Engineer: What surface does the binder cover on this Streptosporangiaceae histidine kinase/HSP90-like ATPase domain?

The target: MTGISDRHWPITTDLGALRGHVYSHAAMAGLSGERLDNLLIAANEAAINVLEHGGGYGTLSMRRDGSFLTVEVADNVGKLSPQDALRSRPATGASRGFGLWLMGELCDQVDIHQDGGGSRVCLSMRLNGP

The starting design, a 69-residue minibinder: GKTFGERYLEKILSLFRRFLEQLPREHGEAAGARAEEAIEALERQVASLDPSDPSYLERLARIIEEAEQ

Analyst: It covers a hydrophobic stretch including the target's I41, I48, F98, W101 and L102, bordered by charged residues and a loop. All structures and binding effects here are predicted, not measured.

Engineer: Binder F19 rests against target S95, F98 and W101, and Q22 hydrogen-bonds to W101. How do F19->L and Q22->S change affinity?

Analyst: They are predicted to lower it. Leucine keeps both aromatic neighbours, but serine loses the hydrogen bond. Either that or the missing ring could be responsible.

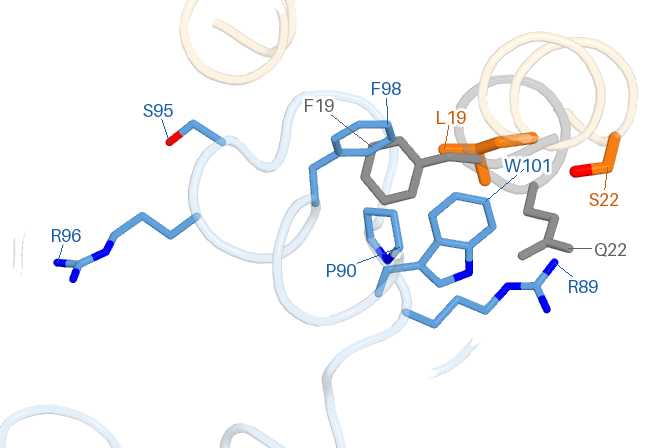
F19->L and Q22->S near target F98 and W101, with old side chains gray, new ones orange and target residues blue. Here and below, any dashes link polar atoms that lie close in one sampled model; the text counts only contacts that most of the models share.

Engineer: Binder L15 meets target W101, L102, E105 and L106, while F16 and I64 touch F98. Would L15->R, F16->W and I64->F disrupt binding?

Analyst: Yes, severely, by prediction. Arginine loses target L106, and both larger residues still touch F98. A charge amid hydrophobic residues and crowding around F98 are plausible causes.

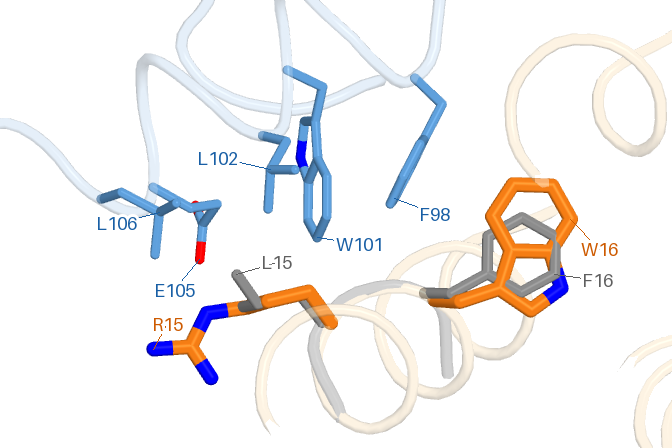
L15->R and F16->W beside target F98, W101 and L102.

Engineer: Binder I12 touches target L102, and S14 has no lasting contact. How would you rate I12->V with S14->R?

Analyst: Positive for predicted affinity, making this the best design so far. Valine meets target F98 instead, arginine stays unengaged, and binder L57 gains a backbone hydrogen bond to target N44. The smaller side chain may let the binder settle, though neither mutation is isolated.

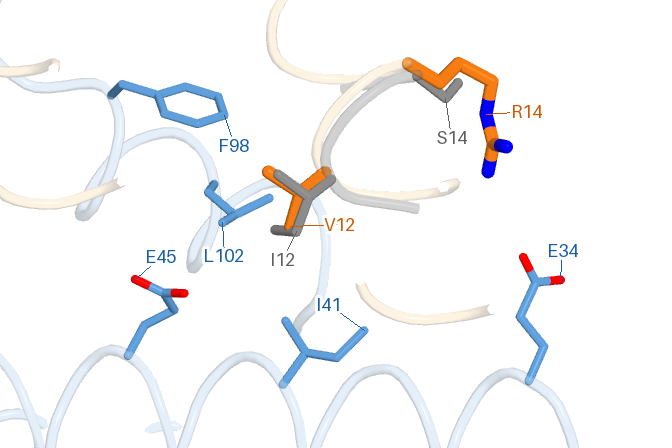
I12->V and S14->R with target F98 and L102.

Engineer: Binder L15 contacts target W101, L102 and L106. E58 touches the target's L15 and I48 and pairs with its R19. Is a variant with L15->Y and E58->P worth synthesizing?

Analyst: No, it is predicted to bind worse. Tyrosine adds target F98 and E105, but the salt bridges to target R19 and E105 disappear. Proline, lacking a backbone NH, may also strain the helix.

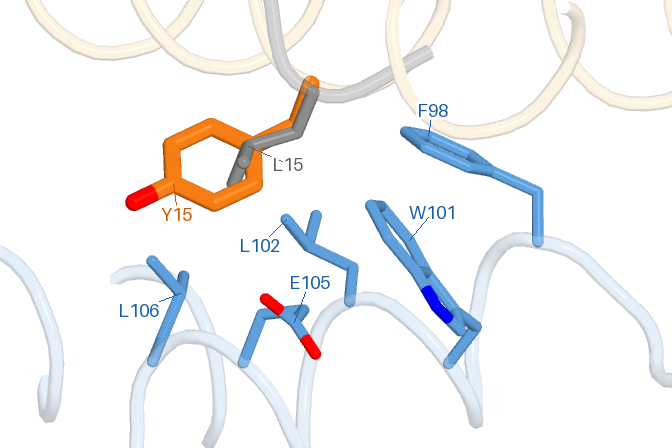
L15->Y among target F98, W101, L102, E105 and L106.

Engineer: Binder F4 covers target D37, L40 and I41, R18 pairs with E105, and L57 contacts R19 and N44. What is your verdict on F4->M, R18->N and L57->I?

Analyst: Very unfavourable in the prediction. Methionine keeps only target L40, asparagine loses the salt bridge, and isoleucine loses the N44 hydrogen bond. These losses probably add up.

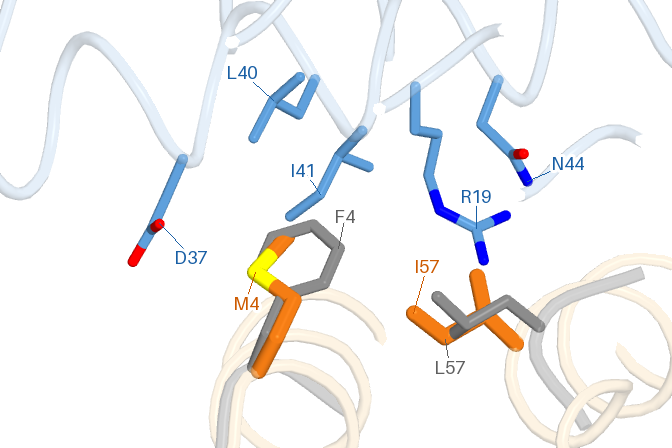
F4->M and L57->I near target R19, L40 and N44.

Engineer: Binder F4 lies on that same patch, F19 on target G97, F98 and W101, and R62 on I48 and E52. Do F4->R, F19->M and R62->Y enhance affinity over the best design so far?

Analyst: No, predicted affinity is greatly diminished. The binder has no reliable placement, so its new contacts are unknown. Removing two aromatic rings and the E52 salt bridge may be too much.

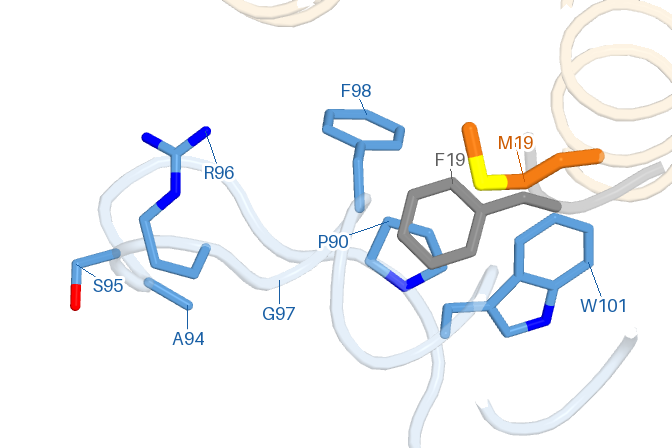
F19->M with target G97, F98 and W101.

Engineer: Binder L23 grazes target A91 and A94, E68 touches F98 and hydrogen-bonds to G99's backbone, and Q69 is free. What do L23->N, E68->Y and Q69->D do to affinity?

Analyst: They are expected to lower it sharply. The binder shifts, tyrosine moves to target T92, and binder Y8 loses its hydrogen bond to target N44. Losing the G99 bond may unseat the helix end.

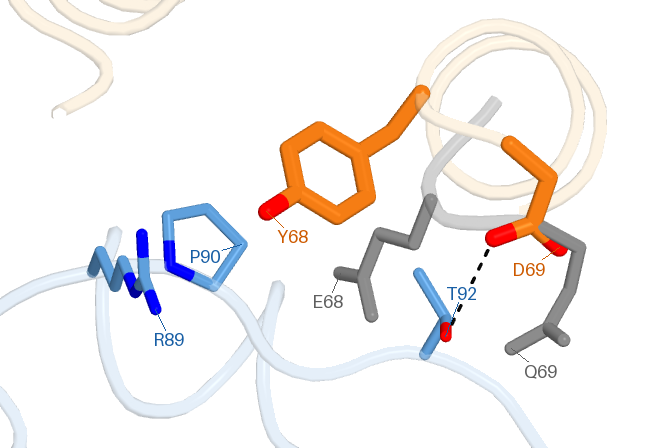
E68->Y and Q69->D near target R89, P90 and T92, with the old binder overlaid on the new pose.

Engineer: Binder L15 sits against target W101, L102 and L106, and I64 against E45 and F98. Would L15->Y with I64->T disrupt binding?

Analyst: Yes, the predicted loss is large. Tyrosine again reaches more residues, threonine keeps only F98, and the backbone bond to target N44 goes. Extra bulk may displace the binder, or threonine may be too small and polar.

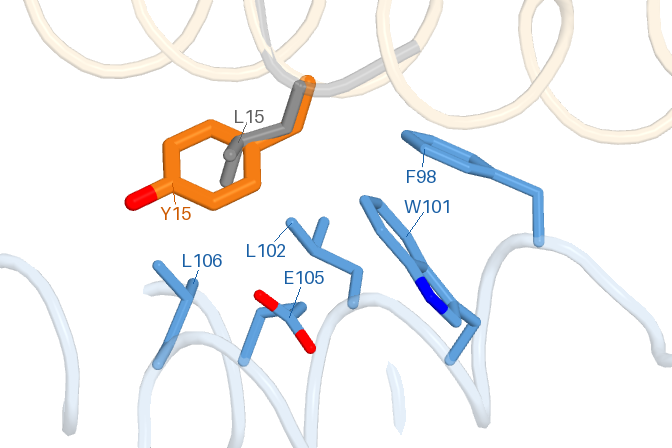
L15->Y beside target F98, W101 and L102.

Engineer: Binder P24 brushes target A91 and T92, L57 contacts R19 and N44, and A61 touches I48. How do P24->N, L57->I and A61->P rate?

Analyst: Strongly negative, as modelled. Asparagine and proline make no lasting contact, and isoleucine only skims the target. Binder E58 and R62 also leave target I48, suggesting that proline distorts their helix.

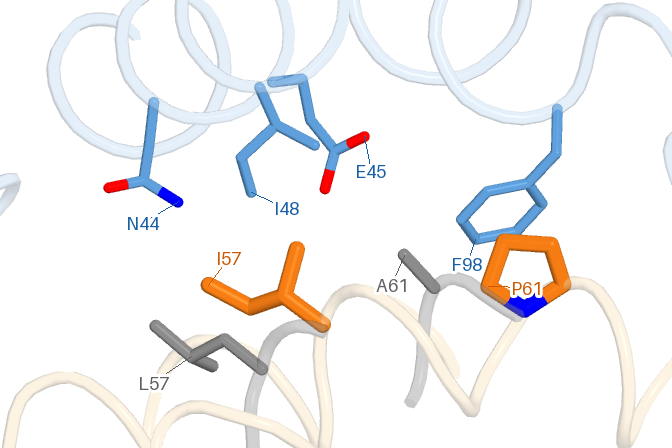
L57->I and A61->P near target N44 and I48, with the old binder overlaid on the new pose.

Engineer: Binder F19 meets target G97, F98 and W101, L23 grazes A91 and A94, and R62 touches I48 and pairs with E52. Are F19->V, L23->Y and R62->H worth making?

Analyst: No, that variant is predicted to bind far worse. Valine keeps only W101, tyrosine is unengaged, and histidine replaces the salt bridge with a hydrogen bond. Reduced coverage of target F98 may contribute.

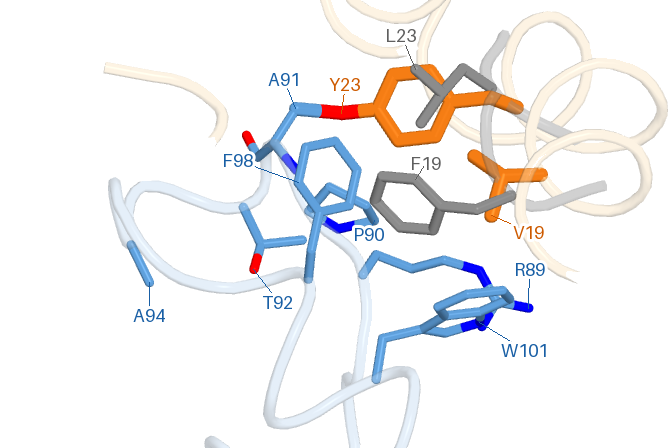
F19->V and L23->Y near target A94, F98 and W101.

Engineer: Binder Q22 skims target W101, P24 brushes A91 and T92, and E68 contacts F98 and G99's backbone. What is the verdict on Q22->E, P24->A and E68->S?

Analyst: Favourable; predicted binding rises, and this becomes the best design so far. Serine keeps both contacts and adds a backbone-to-backbone hydrogen bond with target G97. The new glutamate and alanine contribute little contact, but binder F16 and L20 reach target S95, and E26 pairs with target R89. Removing proline and shrinking residue 68 may together let the binder approach the loop.

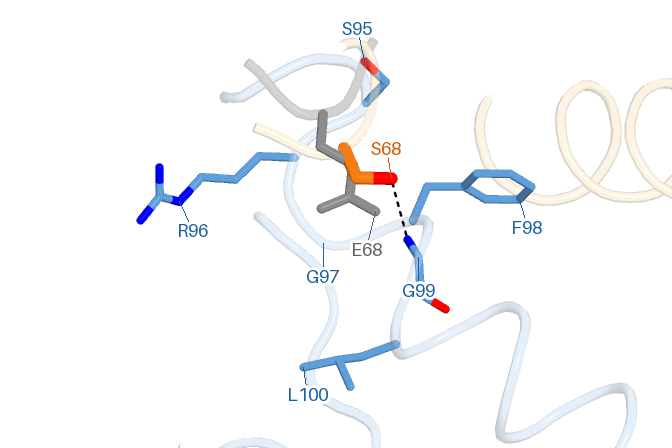
E68->S beside target G97, F98 and G99.

Engineer: Binder E58 contacts the target's L15, G16 and R19. E65 touches I48, N49 and H53, close to the like-charged E45. Do E58->P and E65->R enhance affinity?

Analyst: No, it is expected to fall steeply. Arginine pairs with target E52, but proline loses its contacts and the binder shifts. The new salt bridge apparently cannot compensate.

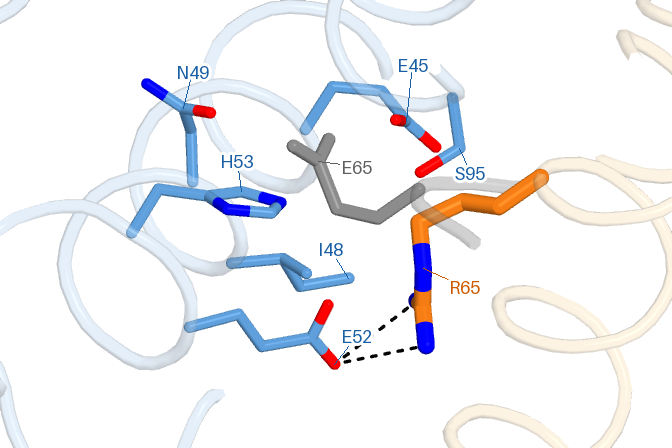
E65->R with target E45, E52 and S95.

Engineer: Binder L15 now touches target L102, E58 holds R19, and I64 meets E45 and F98. How do L15->Y, E58->P and I64->T change affinity?

Analyst: They greatly reduce the computed affinity. Tyrosine spreads across the hydrophobic patch, but the R19 salt bridge and E45 contact go, and the binder shifts. More contacts around one residue need not mean a better overall fit.

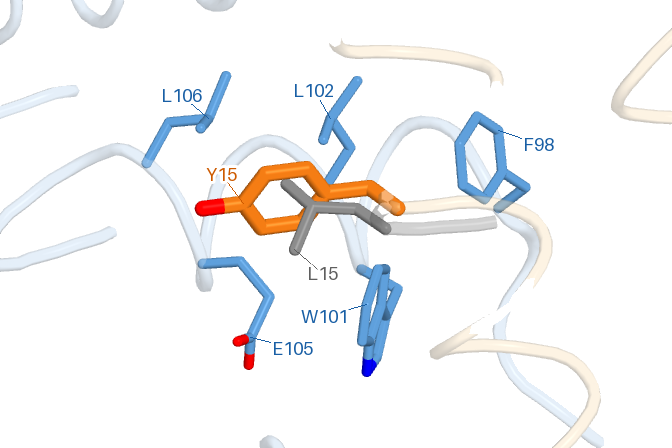
L15->Y against target F98, W101, L102 and L106.

Engineer: Binder I64 lies against target E45 and F98, and E65 hydrogen-bonds to N49. Would I64->T with E65->R disrupt binding?

Analyst: Yes, heavily, as modelled. Arginine pairs with target E45 and E52, yet the N49 bond goes, and binder F16, F19 and L20 leave target S95. Fit to the loop may matter more than charge matching.

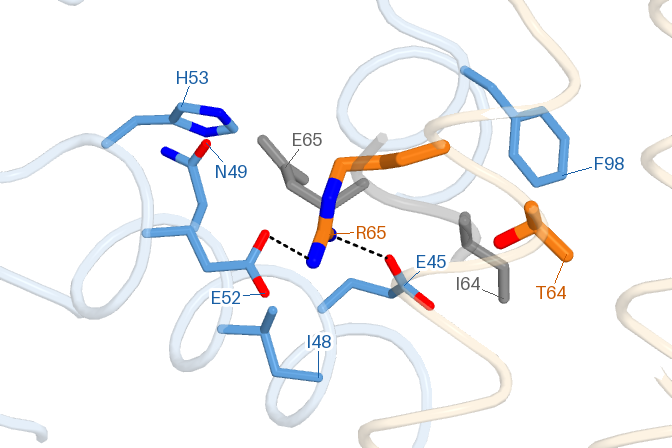
E65->R and I64->T near target E45, E52 and F98.

Engineer: Binder Y8 touches target I41 and hydrogen-bonds to N44 and E45, A61 meets I48, and E65 bonds to N49. How do you rate Y8->A, A61->S and E65->R?

Analyst: Very negative, by prediction. Serine bonds to target E45 and arginine pairs with E52, but alanine keeps only I41. Losing tyrosine's ring and hydrogen bonds plausibly contributes.

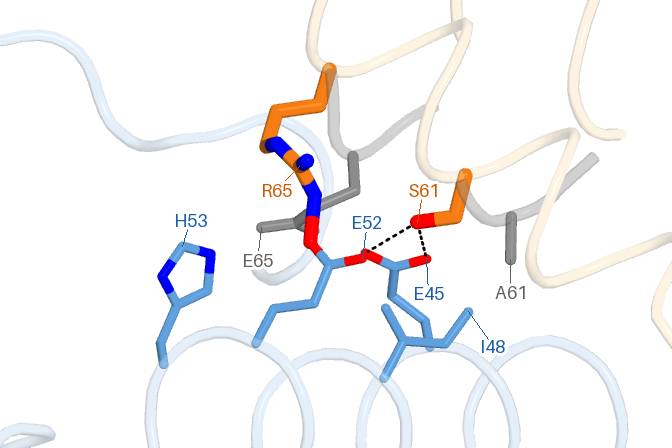
E65->R and A61->S near target E45, I48 and E52, with the old binder overlaid on the new pose.

Engineer: Binder R18 pairs with target E105, R34 is unengaged, and S68 bonds to G97 and G99. Are R18->E, R34->I and S68->P worth synthesizing?

Analyst: No, the variant is expected to bind worse. Glutamate loses the salt bridge and isoleucine makes no lasting contact. Proline only grazes target F98, probably because it cannot reproduce serine's hydrogen bonds.

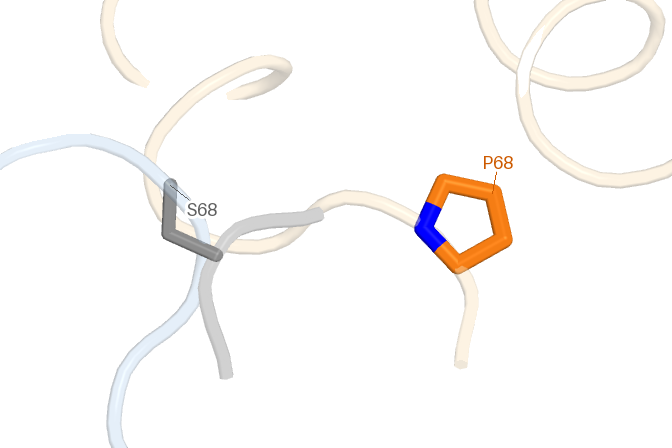
S68->P with the old binder overlaid on the new pose and no target residue close enough to draw.

Engineer: Which design is best overall?

Analyst: The one carrying I12->V, S14->R, Q22->E, P24->A and E68->S, predicted to bind far better than the start, with a confidently modelled interface.

Its sequence: GKTFGERYLEKVLRLFRRFLEELAREHGEAAGARAEEAIEALERQVASLDPSDPSYLERLARIIEEASQ

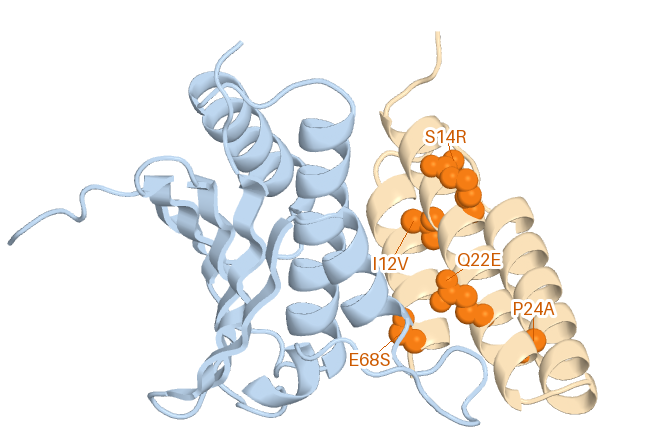
The final complex, with the target pale blue, the binder pale orange and changed side chains as orange spheres.

Engineer: What does this target want from a binder?

Analyst: The predictions favour aromatics at binder positions 4 and 8 over target I41, and at 16 and 19 against target F98, with aliphatic V12, L15 and I64 around the hydrophobic patch. Binder L57 and a small A61 fit beside target N44 and I48, while serine at 68 suits the backbone of target G97 and G99.

Around the edge, they favour binder R7, K11, R18 and R62 opposite target D37, E34, E105 and E52, and binder E26 and E58 opposite target R89 and R19.

They disfavour variants with proline at binder position 58, 61 or 68, tyrosine or arginine at 15, threonine at 64, or arginine at 65, despite its salt bridges. Every variant combines mutations, so these individual preferences remain inferences.